Nanobody mutations against archaeal translation initiation factor 1A

The target is archaeal translation initiation factor 1A, a small protein that helps the ribosome begin protein synthesis; the sequence used may cover only one domain. Its binding site combines strands, loops and a helical stretch, and is rich in aliphatic and aromatic side chains. The binder is a 124-residue nanobody. All structures and outcomes here come from computation, not experiment.

Target sequence: MLGTVISMLGASRVVVRCIDGVTRMCRIRGKMKKRVWVREGDVVIVVPWEIQDEKGDVVWRYTGPQVSWLERKGFLKNA

Starting nanobody: QVQLQESGGGLVQAGESLRLSCAASGGTSSINSMGWFRQAPGKEREFVASILVFPGVTYAMDFVKGRFTISRDNSKNTLYLQMNSLKPEDTAVYYCAAAHEIRLRLKESDIAYWGQGTQVTVSS

Residues are numbered sequentially along each chain, not by an antibody scheme, and all mutations are in the binder. In the starting model, the binder's CDR1 loop rests Asn32 against target Phe75. In CDR2, Leu52 meets target Ile45, Phe54 meets target Tyr62, Gln66 and Trp69, Pro55 meets target Trp60 and Tyr62, Val57 meets target Trp60, and Tyr59 meets target Val47. In CDR3, Ile102 lies against target Leu2 and Phe75, and Leu104 against target Ile45 and Val47, while Arg105 touches target Glu50 and hydrogen-bonds to the backbone of target Pro48. The binder's framework Lys65 sits near a like charge, target Arg29. This design is the initial running best, the one on which each mutant is built and against which it is judged.

The mutant p.His100Lys leaves predicted affinity about the same. This CDR3 position only grazes target Phe75, whether it holds an imidazole ring or a flexible, positively charged lysine. So marginal a contact probably gives the chemistry little influence. The running best stays.

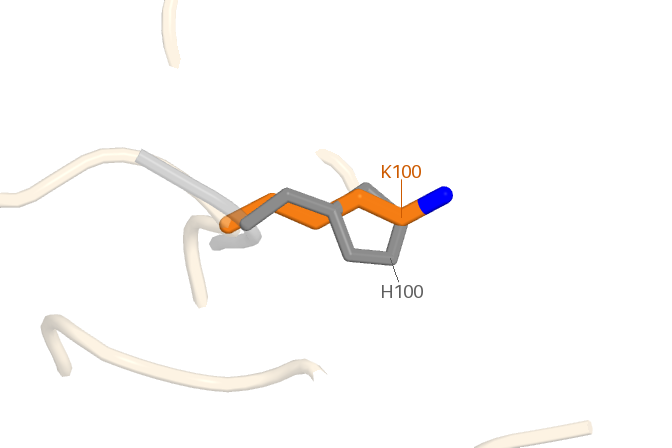
The p.His100Lys site, with the old side chain gray and the new one orange; target residues, blue in these close-ups, are too distant to be drawn here. Throughout, dashed lines are the polar contacts of just the one model drawn; the text follows the consensus of the predictions, so the two can differ.

With p.Ser29Arg/p.Ile102Val, predicted affinity falls, and the complex has no reliable pose. Binder Ser29 in CDR1 had no lasting contact, whereas Ile102 lay against target Leu2 and Phe75. Valine is one carbon shorter and may fill that hydrophobic patch less well, although the new arginine could also be responsible. Neither mutation is kept.

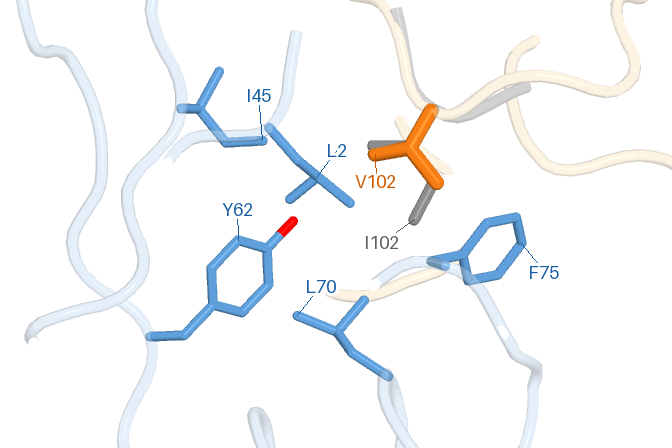
The p.Ile102Val mutation with target Leu2, Ile45, Tyr62, Leu70 and Phe75.

The mutant p.Asn32Ser/p.Ile102Asn comes out far behind in the prediction and is dropped. Both original residues touched target Phe75, and the mutant cannot be placed with confidence. Serine shortens one side chain, while asparagine brings a polar amide to a nonpolar patch that offers little to replace its hydrogen bonds with water. Either could contribute to the loss.

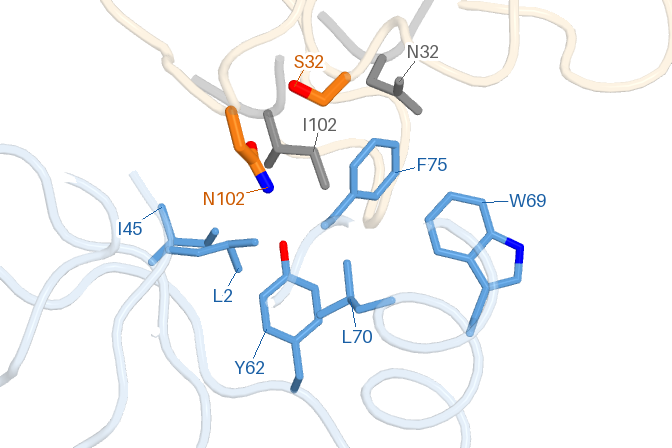
The p.Asn32Ser/p.Ile102Asn mutations with target Leu2, Ile45, Tyr62, Trp69, Leu70 and Phe75.

For p.Ser29Leu, the modelled interface is essentially unchanged. Neither the small hydroxyl side chain nor the larger hydrocarbon stays in touch with the target, so the added hydrophobic surface apparently has nothing to bury itself against. Serine remains.

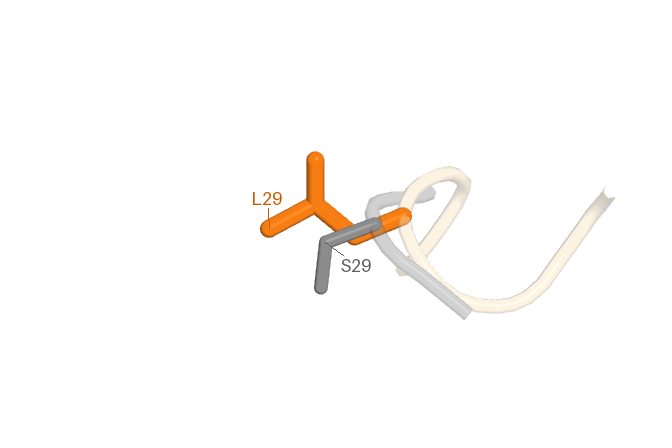
The p.Ser29Leu site, with no target residue near enough to draw.

The mutant p.Phe54Leu/p.Tyr59Trp comes out level with the running best in the prediction. In CDR2, Phe54 lay against target Tyr62, Gln66 and Trp69; leucine keeps the Trp69 contact and hydrogen-bonds to Tyr62 through its backbone. The larger ring of binder Trp59 meets target Val47 as tyrosine did, while binder Arg105 loses its hydrogen bond to target Pro48. Gains and losses may cancel, and the pair is not carried forward.

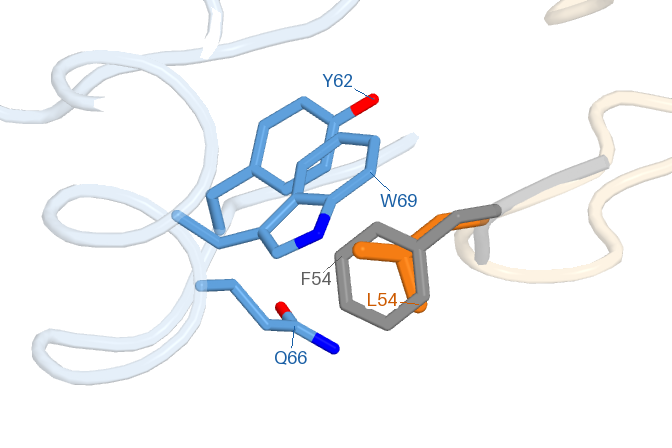
The p.Phe54Leu mutation with target Tyr62, Gln66 and Trp69.

With p.Ile102Leu/p.Leu104Phe, the modelled interface deteriorates sharply. The original CDR3 residues covered target Leu2, Phe75, Ile45 and Val47, and no dependable pose remains. Both replacements are hydrophobic, but leucine branches at a different carbon from isoleucine, and phenylalanine is larger and flatter than leucine. Shape therefore seems to matter at one or both positions. The running best stands.

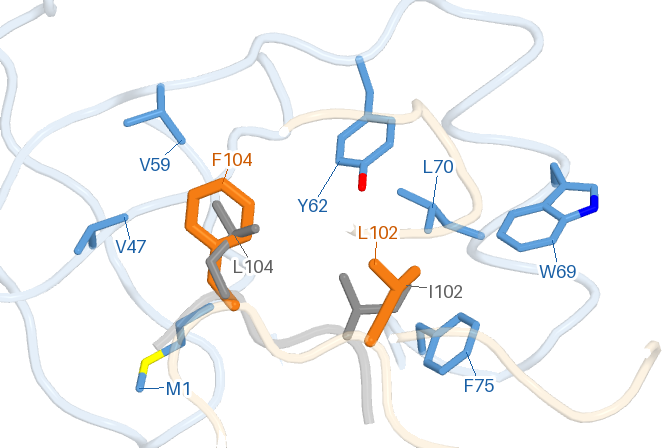
The p.Ile102Leu/p.Leu104Phe mutations with target Met1, Val47, Val59, Tyr62, Trp69, Leu70 and Phe75.

The mutant p.Ile102Val/p.Arg105Lys is predicted to bind more weakly and is set aside. Its pose is uncertain, so new contacts cannot be read. Valine again trims the side chain facing target Leu2 and Phe75. Lysine keeps the positive charge but lacks the broad guanidinium group of arginine, the residue that touched target Glu50 and bonded to the Pro48 backbone. The two effects cannot be separated.

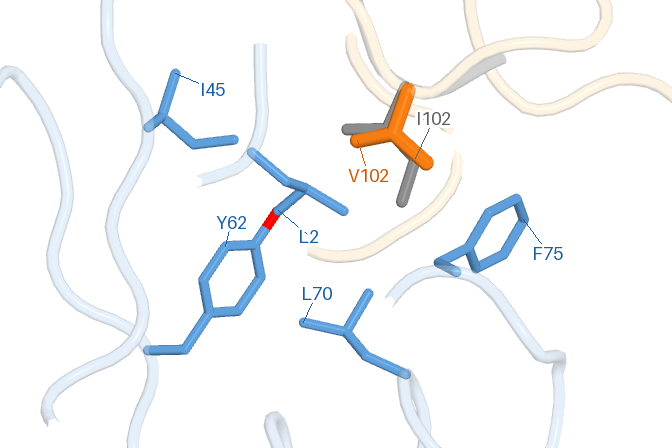
The p.Ile102Val mutation with target Leu2, Ile45, Tyr62, Leu70 and Phe75.

Predicted affinity holds steady with p.Ser29Asp, which is not kept. Like serine and leucine, aspartate finds no lasting partner on the target. This tolerance casts more suspicion on Val102 in the earlier p.Ser29Arg/p.Ile102Val mutant, though the arginine has not been tested alone.

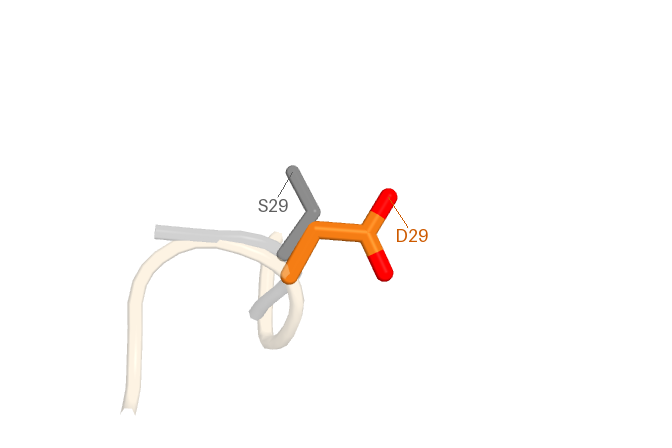
The p.Ser29Asp site, with no target residue within drawing range.

For p.Leu104Lys, predicted affinity falls steeply. Binder Leu104 rested on target Ile45 and Val47, and with lysine the complex has no trustworthy pose. These strand side chains offer no countercharge, so burying an ammonium group against them is probably costly. As a single mutation, this is direct evidence that the position matters. Leucine stays.

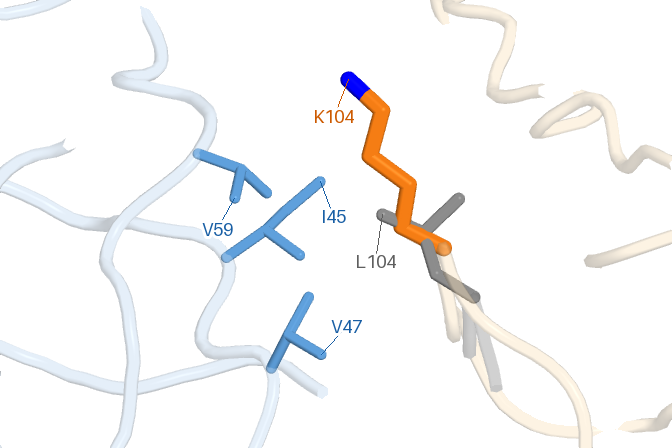
The p.Leu104Lys mutation with target Ile45, Val47 and Val59.

The mutant p.Gly56Ala comes out ahead in the prediction. Neither glycine nor alanine at this CDR2 position has a persistent target contact, but the neighbors shift: binder Pro55 gains target Ile45, while binder Phe54 loses target Tyr62 and Trp69. The contacts do not explain the gain. Alanine allows fewer backbone conformations and may steady the loop. This mutant becomes the running best.

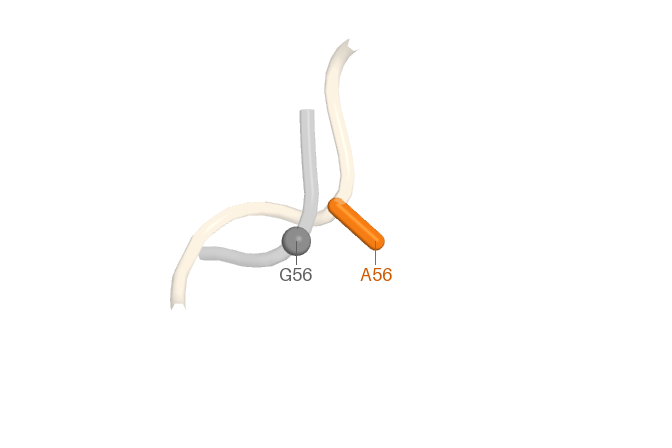
The p.Gly56Ala site, where no target residue is close enough to appear.

With p.Asn32Phe, the nanobody is predicted to bind more weakly. Asparagine in CDR1 touched only target Phe75, whereas phenylalanine also reaches target Trp69 and Lys73. The wider contact does not account for the decline; perhaps the bulky ring crowds this edge of the site or disturbs its own loop. Asparagine is retained.

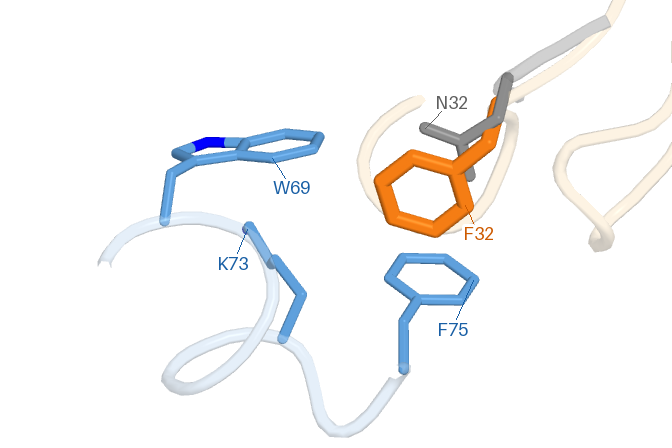
The p.Asn32Phe mutation with target Trp69, Lys73 and Phe75.

The modelled interface improves with p.Phe54Tyr/p.His100Lys. In the running best, binder Phe54 touched only target Gln66; tyrosine reaches both Gln66 and Trp69 on the helix, offering an aromatic face and a polar tip to a partly polar surface. Binder Lys100 still only brushes target Phe75. Elsewhere, binder Leu104 regains target Ile45, Pro55 loses it, and Arg105 trades target Glu50 for Val47. Since p.His100Lys alone was neutral, tyrosine is the likelier contributor, although that test preceded Ala56. Both mutations enter the running best.

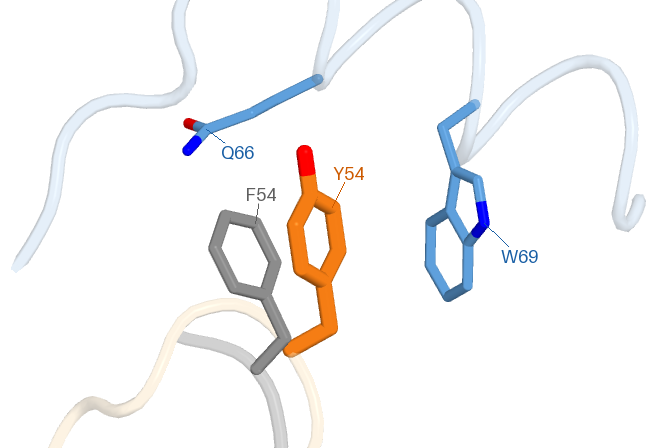
The p.Phe54Tyr mutation with target Gln66 and Trp69.

Predicted affinity rises with p.Pro55Val/p.Arg103Leu. Binder Val55 lies against target Trp60 and Tyr62 just as proline did, remaining compact and nonpolar while releasing the ring constraint on the backbone. In CDR3, Arg103 hardly reached target Met1, whereas leucine settles against it. Matching a hydrocarbon to methionine is a plausible benefit, but neither mutation is tested alone. Both are carried forward into the new running best.

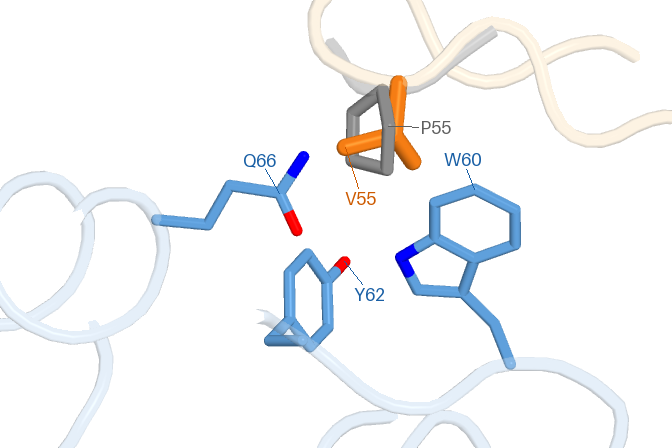
The p.Pro55Val mutation with target Trp60, Tyr62 and Gln66.

The mutant p.Leu52Tyr/p.Arg105Ser is predicted to bind far more weakly and is discarded. In the running best, binder Leu52 meets target Ile45, and Arg105 touches target Val47 and, once again, Glu50, while bonding to the Pro48 backbone. The mutant has no credible pose. Tyrosine may be too bulky for the leucine's space, and serine has neither the reach nor the charge of arginine; either or both could be at fault.

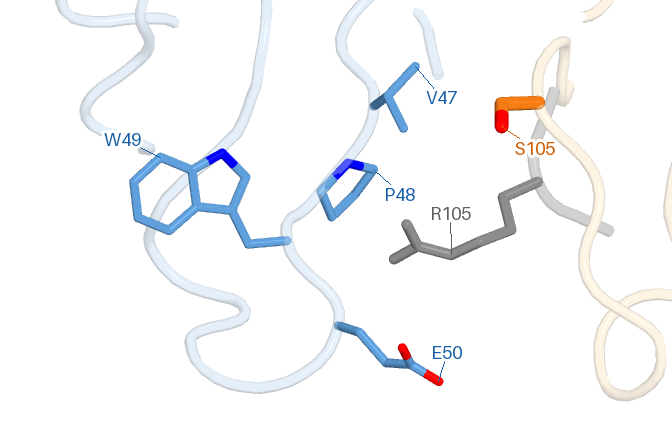
The p.Arg105Ser mutation with target Val47, Pro48, Trp49 and Glu50.

With p.Val55Leu/p.Val57Ile, predicted affinity falls a long way. Each CDR2 side chain grows by one carbon. Leu55 keeps target Trp60 and Tyr62 and adds Gln66, and Ile57 stays on target Trp60. However, binder Leu52 loses target Ile45, and binder Tyr54 loses target Gln66. The extra bulk may push the loop out of its seat, at its neighbors' expense. Both valines stay.

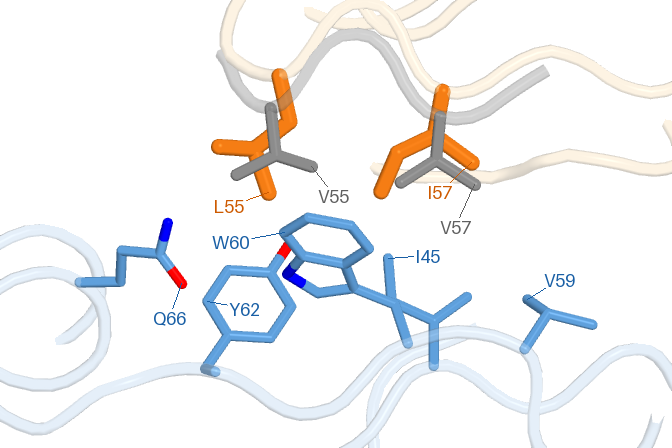
The p.Val55Leu/p.Val57Ile mutations with target Ile45, Val59, Trp60, Tyr62 and Gln66.

The modelled interface deteriorates severely for p.Ile102Val/p.Arg105Gly, leaving no well-defined pose. Valine shortens the side chain facing target Leu2 and Phe75. Glycine removes the one that reached target Val47, Pro48 and Glu50, and may also loosen CDR3. The drop exceeds that seen when Val102 accompanied lysine, which hints that length or charge helps at binder position 105, though the backgrounds differ. The running best is unchanged.

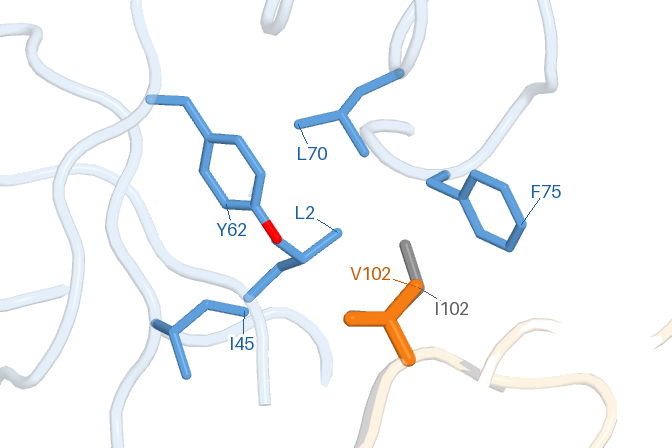
The p.Ile102Val mutation, laid onto the earlier design's pose, with target Leu2, Ile45, Tyr62, Leu70 and Phe75.

The mutant p.Tyr54Phe/p.Val57Ile comes out behind in the prediction and is not adopted. Binder Phe54 touches target Gln66 and Trp69 as tyrosine did, and binder Ile57 touches target Trp60 as valine did, so the contacts offer no explanation. The missing hydroxyl, the added carbon or both may be responsible.

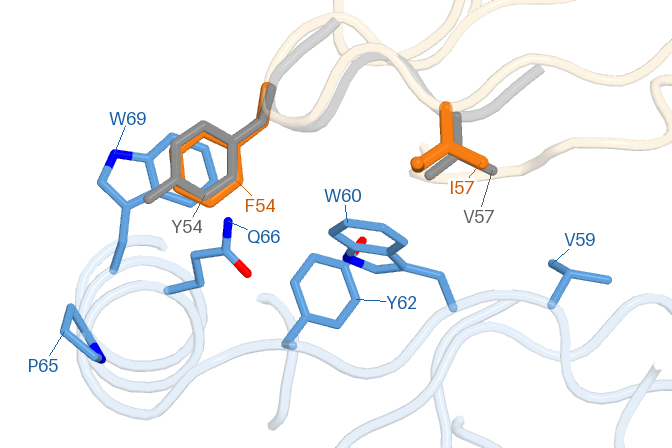
The p.Tyr54Phe/p.Val57Ile mutations with target Val59, Trp60, Tyr62, Pro65, Gln66 and Trp69.

For p.Tyr54Met, predicted affinity falls. Methionine keeps the contact with target Trp69 but gives up Gln66. A flexible chain seems to cover this helical surface less well than tyrosine does. Aromaticity alone is probably not the explanation, since leucine stood in for phenylalanine in an earlier pair without a net loss. Tyrosine remains.

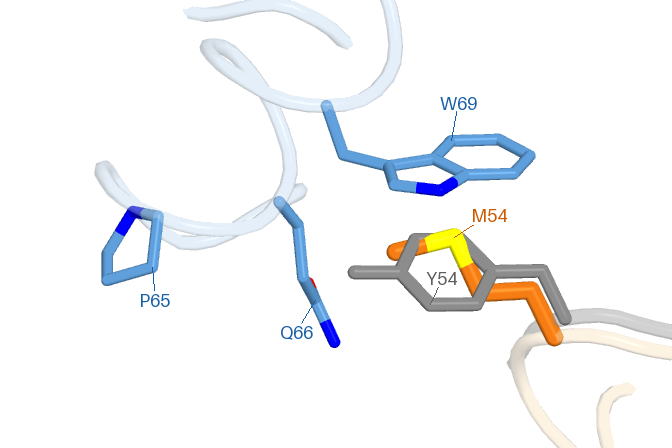
The p.Tyr54Met mutation with target Pro65, Gln66 and Trp69.

The best design overall is p.Phe54Tyr/p.Pro55Val/p.Gly56Ala/p.His100Lys/p.Arg103Leu. It comes out far ahead of the starting nanobody in the prediction, and its interface is modelled with moderate confidence.

Final nanobody: QVQLQESGGGLVQAGESLRLSCAASGGTSSINSMGWFRQAPGKEREFVASILVYVAVTYAMDFVKGRFTISRDNSKNTLYLQMNSLKPEDTAVYYCAAAKEILLRLKESDIAYWGQGTQVTVSS

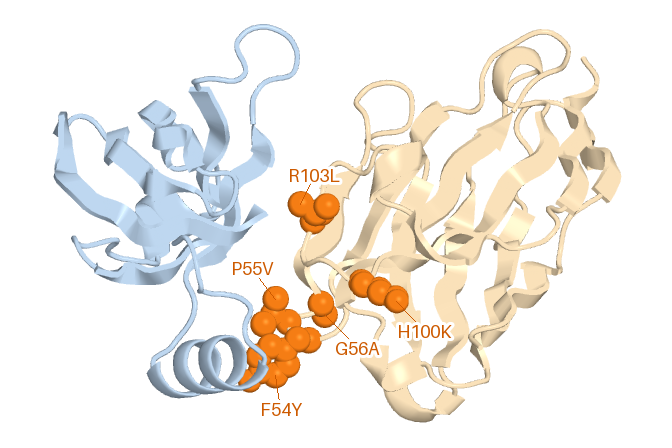
The final complex, with the target pale blue, the binder pale orange and the side chains that differ from the start as orange spheres.

For this target, the predictions favor closely fitted nonpolar side chains from CDR2 and CDR3. In CDR3, that means Leu104 on target Ile45 and Val47, Ile102 on target Leu2 and Phe75, and possibly Leu103 on target Met1, with the long, charged Arg105 reaching target Pro48 and Glu50. Every mutant altering Ile102 or Arg105 fares worse in the prediction, though each carries a second mutation.

In CDR2, the predictions favor Tyr54 against target Gln66 and Trp69, alanine over glycine at position 56, and compact valines at 55 and 57 beside target Trp60. Binder Leu52 and Tyr59 complete the cover of target Ile45 and Val47, and the modest Asn32 of CDR1 suffices at target Phe75. Binder positions 29 and 100 show little preference in single mutants. The changes to avoid, by these predictions, are a lysine at binder position 104, a bulky ring at 32, methionine at 54, enlarging 55 and 57 together, and probably any reshaping of 102 or shortening of 105.